# A nanobody interface, side chain by side chain

The target is a polymerase nucleotidyl transferase domain-containing protein from Halobacteria.

Target sequence: MSEKSKQGINVCISLHPDSDERVFRLEAADDIARILVDAHDSEFTIRDLVNETGYSRSTVWRAVDFLANIGIAHVRETPQRNYVKIDPEHLQKDDPILAIAQSEYREPIRAFIRRVRSTLADEPAVDDLLGILVFGSVARGEADRKSDIDIFVIIDGDRTTARRRISQVAANLEEQPFDGDRYTFEPFVETPESATRAGEKLYEIFRGGITVYGTERFHEVRKKVMASER

Starting nanobody (numbered sequentially, not by an antibody scheme): DVQLVESGGGLVQAGGSLRLSCAASGFTFSDYIMYWGRQAPGKGREWVSGINTDSGRIAYASSVKGRFTISRDNAKNTLYLQMNNLKPEDTALYYCARRGAIIDGRRKYYWGQGTQVTVSS

A model of the two together, with the target as the first chain:
């Protein structure tokens, strides 16, 4: 990575930090993921990726489809061709966790984000994780040892299933110490439709909350909720 | 090319059973979450059931839970739907789908052409 890339951008897909292990079952997927990360501001056609990797067109297409299916790559369709780039939700210019003033809550919240993302990626009843927002005393920097970590989660899919899976993640993390301490998570789970319908009731949560994982659809929901307080 | 070919549909009396199959080719079947969906004439598409890559997670629409069973055989690249206690409202074109990429913020799916199920009263 160039020094400029390291200073301004956090890359969410460090899948081979210090390992020779293959992360993906398809060799081309590893190579393509590296190209997309290295050139995160650029889009590539399938022909571009063929030229860069030397794999056949069919191999490149399968690898791109796989990377897009697991959420690492983003594909923009046009009538003529598809353009491929790294998924921008996996790129962070600044680490949003650093907005959490009390540093002891940062790693527990990172762990929550990681486990929710991996758990929901494998859940057939949930199409996408749209956003995660911390609110309450942790977001205000006023938490004490009795405080819950209040977390608001927006998903696309079956809310009941998502609540169950996320509650299991929270319960498992409560058993894990972080630098010698244990933390209690209080997750709240909505869909874009249910969050928008609740609108004004959620205004203070979104106004005072810290987005720690976001997508464009999450930001659209936030805008709608914020507009409901007139 | 991704291909999904459904079979096993037909005419059945209410209370009966059918087993649908979906033969998959053109991709590594075991790497993908798979779904069944259906569309009754003049109505929109309805999600029916989904199964993750190793069958460890399975989900059903409330209208079919307890009556339908999704399964997969990764060695045969085949997805199944066992449908028991069929009702006239189950009459639809049934199709399998592979979960695709998120494109422009929306999940895309690759669909088969479907197999007709008709339940007579």

All structures and effects on binding here are computational predictions, not measurements.

## Across the CDR loops

Q: Do the binder edits Asp31Tyr, Ala101Ser, Asp104Asn and Arg106Tyr together raise binding?

A: They don't; predicted binding falls sharply, so the starting design remains the running best. Of the original four residues, only Arg106 in CDR3 has a steady contact, lying against target Arg217 despite their shared positive charge. The variant cannot be placed reliably on the target, and no single edit can be blamed.

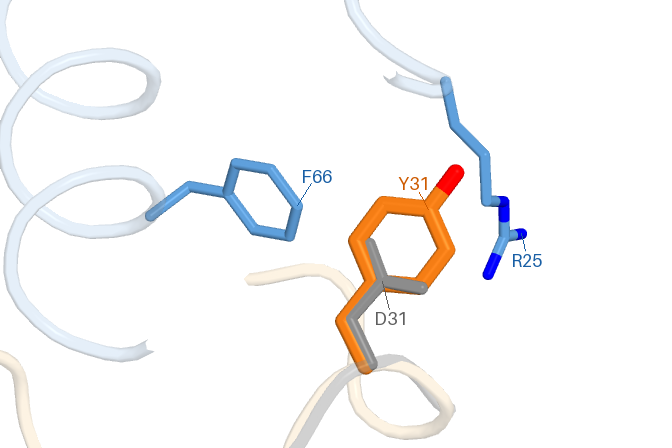
Asp31Tyr overlaid on the earlier pose, with the old side chain gray, the new one orange, and target Arg25 and Phe66 blue. These views use one predicted model apiece and draw its polar contacts as dashes; only those that persist from model to model count as bonds in the text.

Q: What happens to binding in the Arg98Gly variant?

A: It likely goes up, and this becomes the running best. Neither residue at this CDR3 position makes steady contact with the target. However, the binder shifts and its neighboring Arg99 gains a hydrogen bond to the backbone of target Glu123, suggesting an indirect benefit.

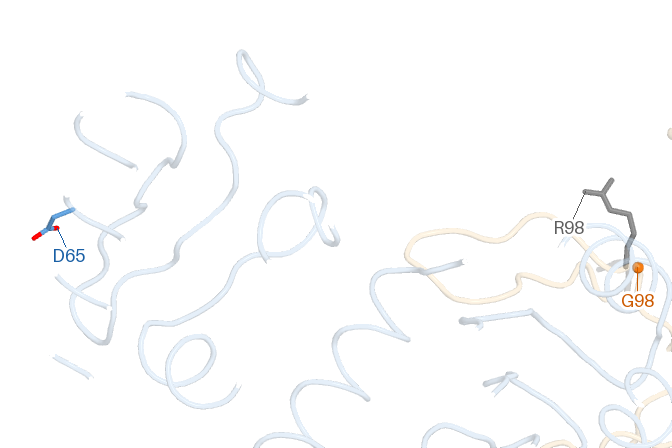
Arg98Gly, shown with target Asp65.

Q: Is Ile51Arg good or bad news for binding?

A: Bad news: predicted binding suffers greatly, and the edit is dropped. Ile51 in CDR2 only grazes target Pro124, yet the arginine variant has no dependable placement. A long, charged side chain may disturb the loop's own packing.

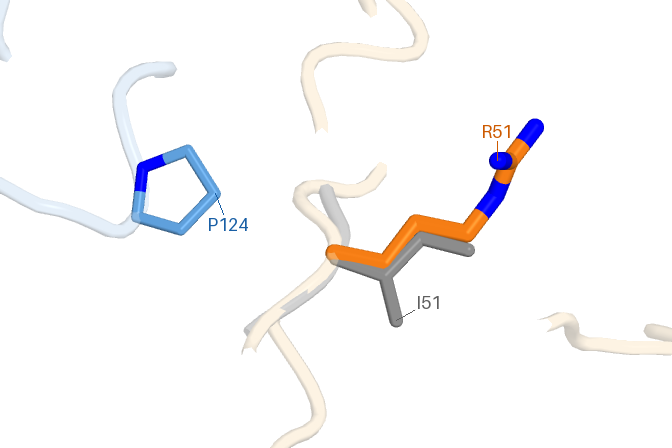
Ile51Arg overlaid on the earlier pose, with target Pro124.

## Around target Pro124 and Ala125

Q: Does Ala59Phe raise binding?

A: It does in the prediction, and it joins Gly98 in the running best. Alanine at this CDR2 position touches only target Ala125, while phenylalanine also covers target Pro124. Aromatic rings sit well against proline, which plausibly helps. Binder Thr53 also settles against target Asp122, hydrogen-bonding through both backbone and side chain.

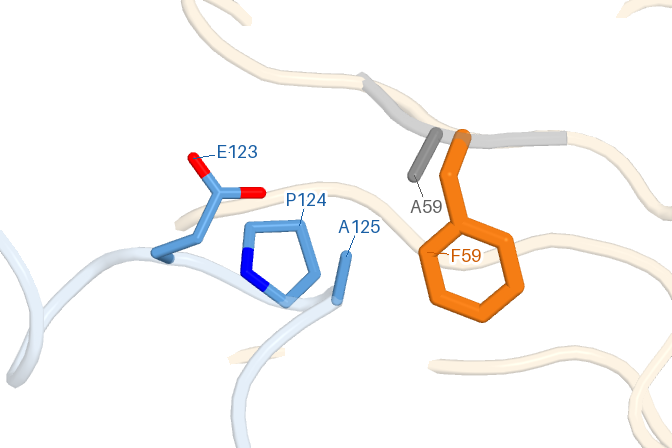
Ala59Phe, shown with target Glu123, Pro124 and Ala125.

Q: What happens to binding with Tyr35Arg?

A: It likely stays put, so Tyr35 is kept. This CDR1 tyrosine rests on target Pro124 and hydrogen-bonds to its backbone. Arginine keeps that bond and adds a salt bridge to target Asp127, which binder Tyr109 now leans on too. But the packing against proline and binder Thr53's contacts disappear, so gains and losses may cancel.

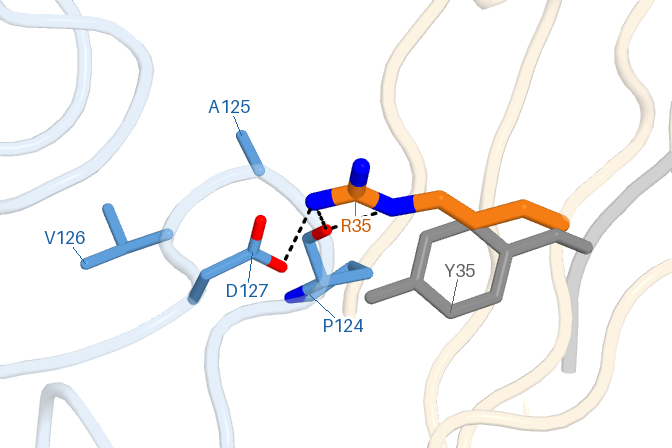
Tyr35Arg, shown with target Pro124 through Asp127.

Q: Is Tyr35Pro good or bad news?

A: Bad news: modelled binding drops steeply, and tyrosine stays. Proline cannot donate the hydrogen bond to target Pro124 and makes no lasting contact. Binder Thr53 again lets go of target Asp122. Since the arginine variant tolerates that same loss, the difference may lie in reaching the target from position 35, or in proline distorting the backbone.

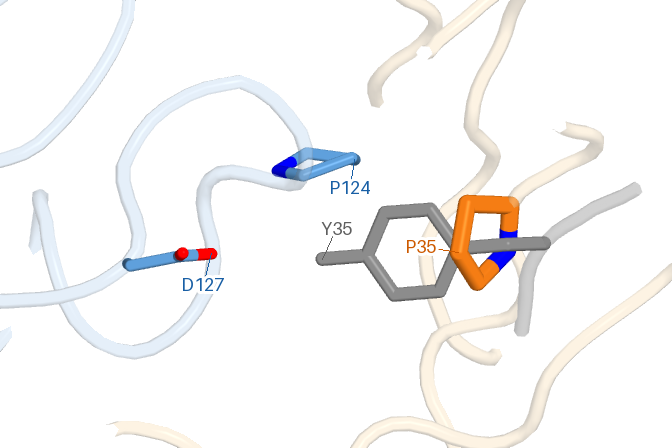
Tyr35Pro, shown with target Pro124 and Asp127.

Q: Do Ser30Met, Ile33Thr, Phe59Ala and Arg99Lys together raise binding?

A: They don't; predicted binding is much weaker, and all four are discarded. Binder Ser30 has no steady contact, but Ile33 and Phe59 both lie against target Pro124. Binder Arg99 bonds to the backbone of target Ala121, Glu123 and Val126 and pairs with target Asp127. Smaller side chains may weaken that network, though the variant's placement is too uncertain to tell.

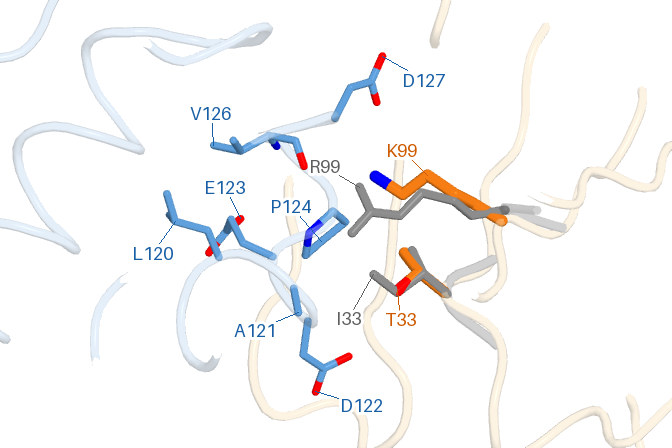
Arg99Lys and Ile33Thr overlaid on the earlier pose, with target residues including Asp122, Pro124 and Asp127.

Q: What happens to binding in the Phe59Ser variant?

A: It likely goes down a long way, so Phe59 stays. Serine gains a hydrogen bond to target Glu123 but gives up the packing against target Pro124 and Ala125, and binder Thr53 loses its contacts. One polar bond seems a poor trade for covering this nonpolar patch.

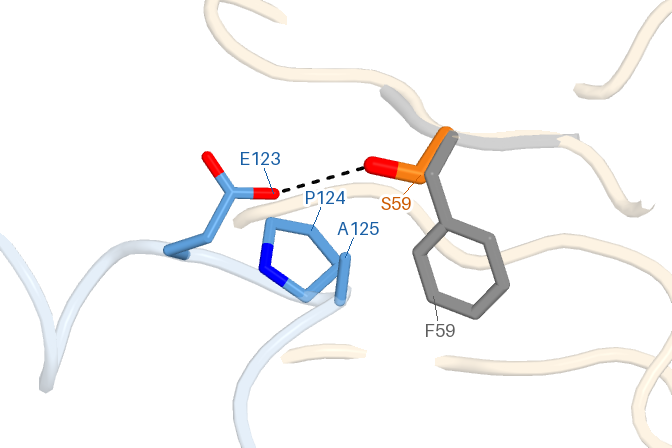
Phe59Ser, with the old binder overlaid on the new pose and target Glu123, Pro124 and Ala125 drawn.

## The target's acidic residues and arginines

Q: Are Gly56Thr, Arg57Ser, Gly98Arg and Arg106Tyr good or bad news together?

A: Good news: predicted binding rises, and all four enter the running best. In CDR2, Arg57 lies against target Pro124 and Arg165, putting two positive charges close together. Serine removes that likely repulsion and hydrogen-bonds to target Glu123. In CDR3, Arg106 has by now no steady contact, whereas tyrosine rests against target Arg217, a suitable partner for an aromatic ring. Binder Ile33 also gains contact with target Glu123.

Binder positions 56 and 98 make no steady contact before or after, and the latter returns to its starting arginine. No edit can take sole credit, and Arg106Tyr also appears in the losing first round.

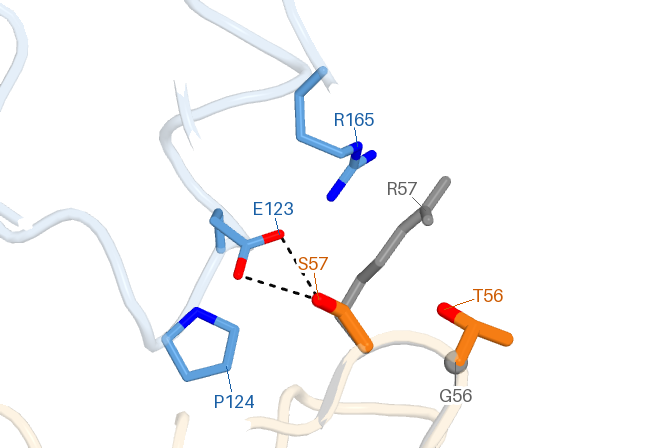
Arg57Ser and Gly56Thr, with the old binder overlaid on the new pose and target Glu123, Pro124 and Arg165 drawn.

Q: Do Thr28Ile, Thr53Tyr, Gly105Tyr and Tyr109Asn together raise binding?

A: They don't; computed binding falls heavily, and none is kept. Binder Thr28 has no steady contact, but the others make hydrogen bonds: Thr53 to target Asp122, Gly105's backbone to target Arg217, and Tyr109 to target Asp127. The new tyrosines may crowd their sites and asparagine may fall short, but without a trustworthy pose these are guesses.

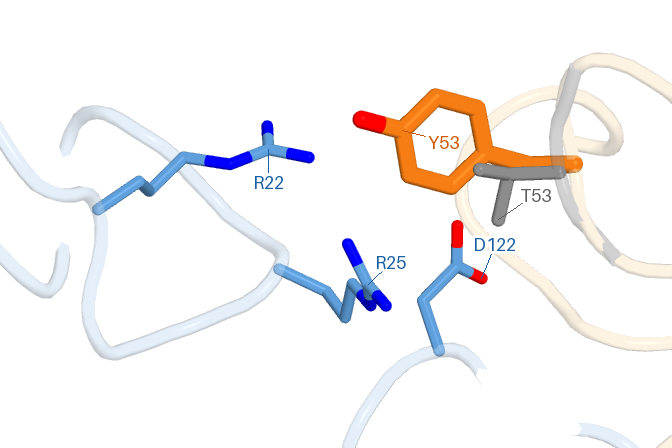
Thr53Tyr overlaid on the earlier pose, with target Arg22, Arg25 and Asp122.

Q: What happens to binding with Ile102Tyr?

A: It likely drops sharply, so isoleucine stays. Ile102 in CDR3 sits against target Asp128. Tyrosine keeps that contact, touches target Asp127 and hydrogen-bonds to target Asp156, while binder Tyr106 comes away from target Arg217. The larger ring may rearrange the loop, but the contacts alone don't explain so large a loss.

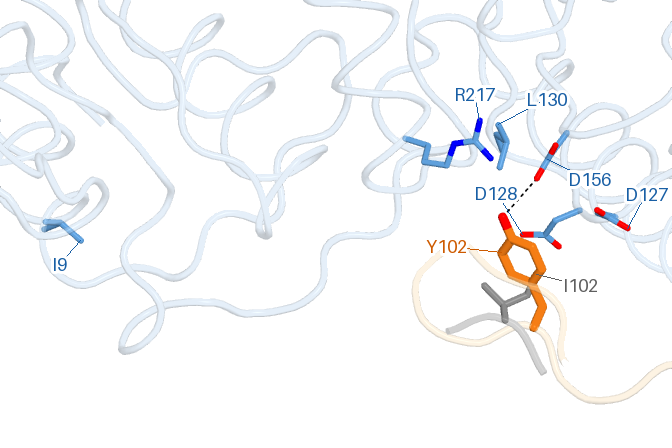
Ile102Tyr, shown with target residues including Asp127, Asp128, Asp156 and Arg217.

Q: Are Ile33Thr, Ile51Gly, Thr53Asn and Tyr106Gln good or bad news together?

A: Bad news: predicted binding suffers badly, and the running best stands. Binder Thr33 gains a hydrogen bond to target Asp122 but loses isoleucine's packing against it and target Glu123. Binder Asn53 lacks threonine's side-chain bond to that aspartate, Gln106 leaves target Arg217, and position 51 still only brushes target Pro124.

Elsewhere, binder Asn52 loses its hydrogen bond to target Asp122, and binder Arg99 loses its salt bridge. The damage may be cumulative.

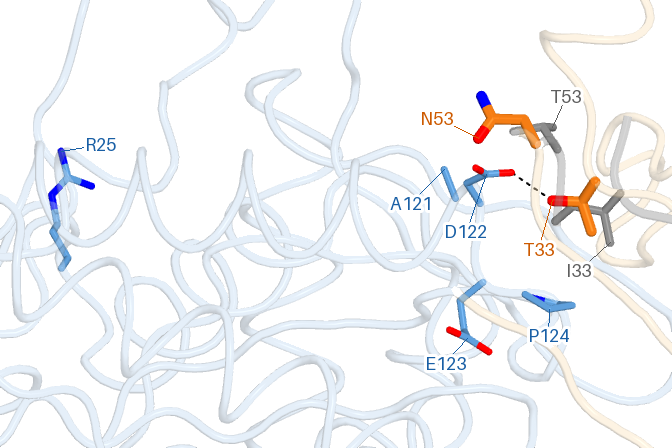
Ile33Thr and Thr53Asn, shown with target Arg25 and Ala121 through Pro124.

## Side chains facing target Glu123

Q: Does Arg99His raise binding?

A: It doesn't; it lowers predicted binding greatly, and arginine stays. Binder Arg99 hydrogen-bonds to the backbone of target Glu123 and Val126 and forms a salt bridge with target Asp127. Histidine merely skims target Ala121. Shorter and mostly uncharged, it probably cannot span those partners.

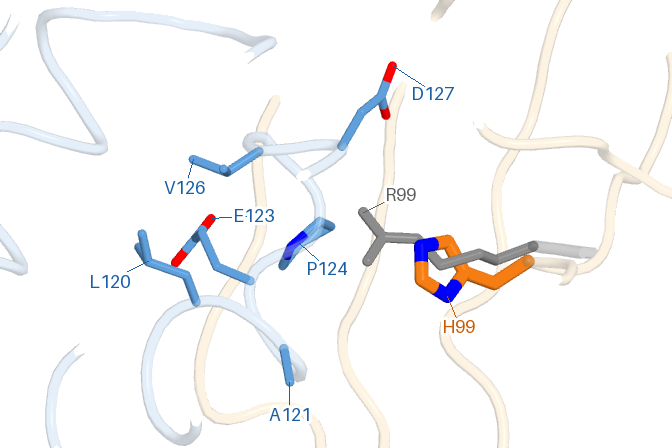
Arg99His, shown with target residues including Ala121, Glu123, Val126 and Asp127.

Q: What happens to binding in the Ser57Glu variant?

A: It likely goes down steeply, so serine is kept. Binder Ser57 hydrogen-bonds to target Glu123, and glutamate would bring a negative charge toward that acidic partner. Repulsion is a reasonable inference, although the variant yields no reliable structure to check.

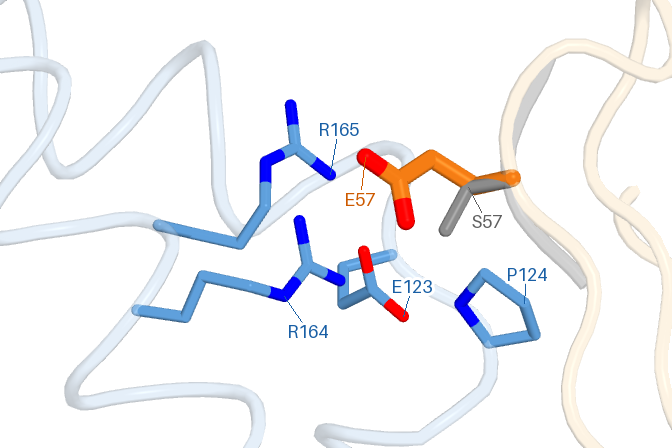
Ser57Glu overlaid on the earlier pose, with target Glu123, Pro124, Arg164 and Arg165.

## The whole interface

The overall best design comes from round nine and is predicted to bind far better than the start, with a confidently modelled interface. It carries Gly56Thr, Arg57Ser, Ala59Phe and Arg106Tyr.

Final sequence: DVQLVESGGGLVQAGGSLRLSCAASGFTFSDYIMYWGRQAPGKGREWVSGINTDSTSIFYASSVKGRFTISRDNAKNTLYLQMNNLKPEDTALYYCARRGAIIDGYRKYYWGQGTQVTVSS

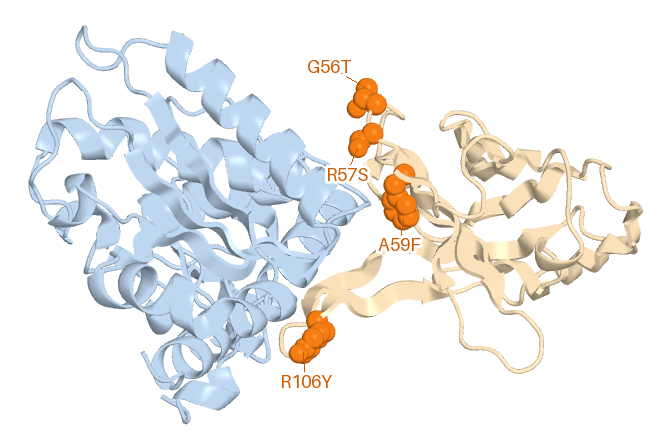
The final complex, with the target pale blue, the binder pale orange and side chains that differ from the start as orange spheres.

The predictions favor a binder that grips the target from Asp122 to Asp128, covering its nonpolar middle and bonding to its backbone and acidic side chains. Single edits support an aromatic ring at binder position 59, arginine's reach and charge at 99, a long hydrogen-bond donor at 35, and isoleucine at 51 and 102.

Grouped edits more tentatively favor a small, neutral polar residue at binder position 57, tyrosine at 106, isoleucine at 33 and threonine at 53. Binder Asn52, Gly105, Arg107 and Tyr109 supply further modelled hydrogen bonds, though none is tested alone.

The predictions argue against proline at binder position 35, arginine at 51, glutamate at 57, serine at 59, histidine at 99 and tyrosine at 102. They also suggest caution about any new hydrogen bond that comes at the cost of existing packing.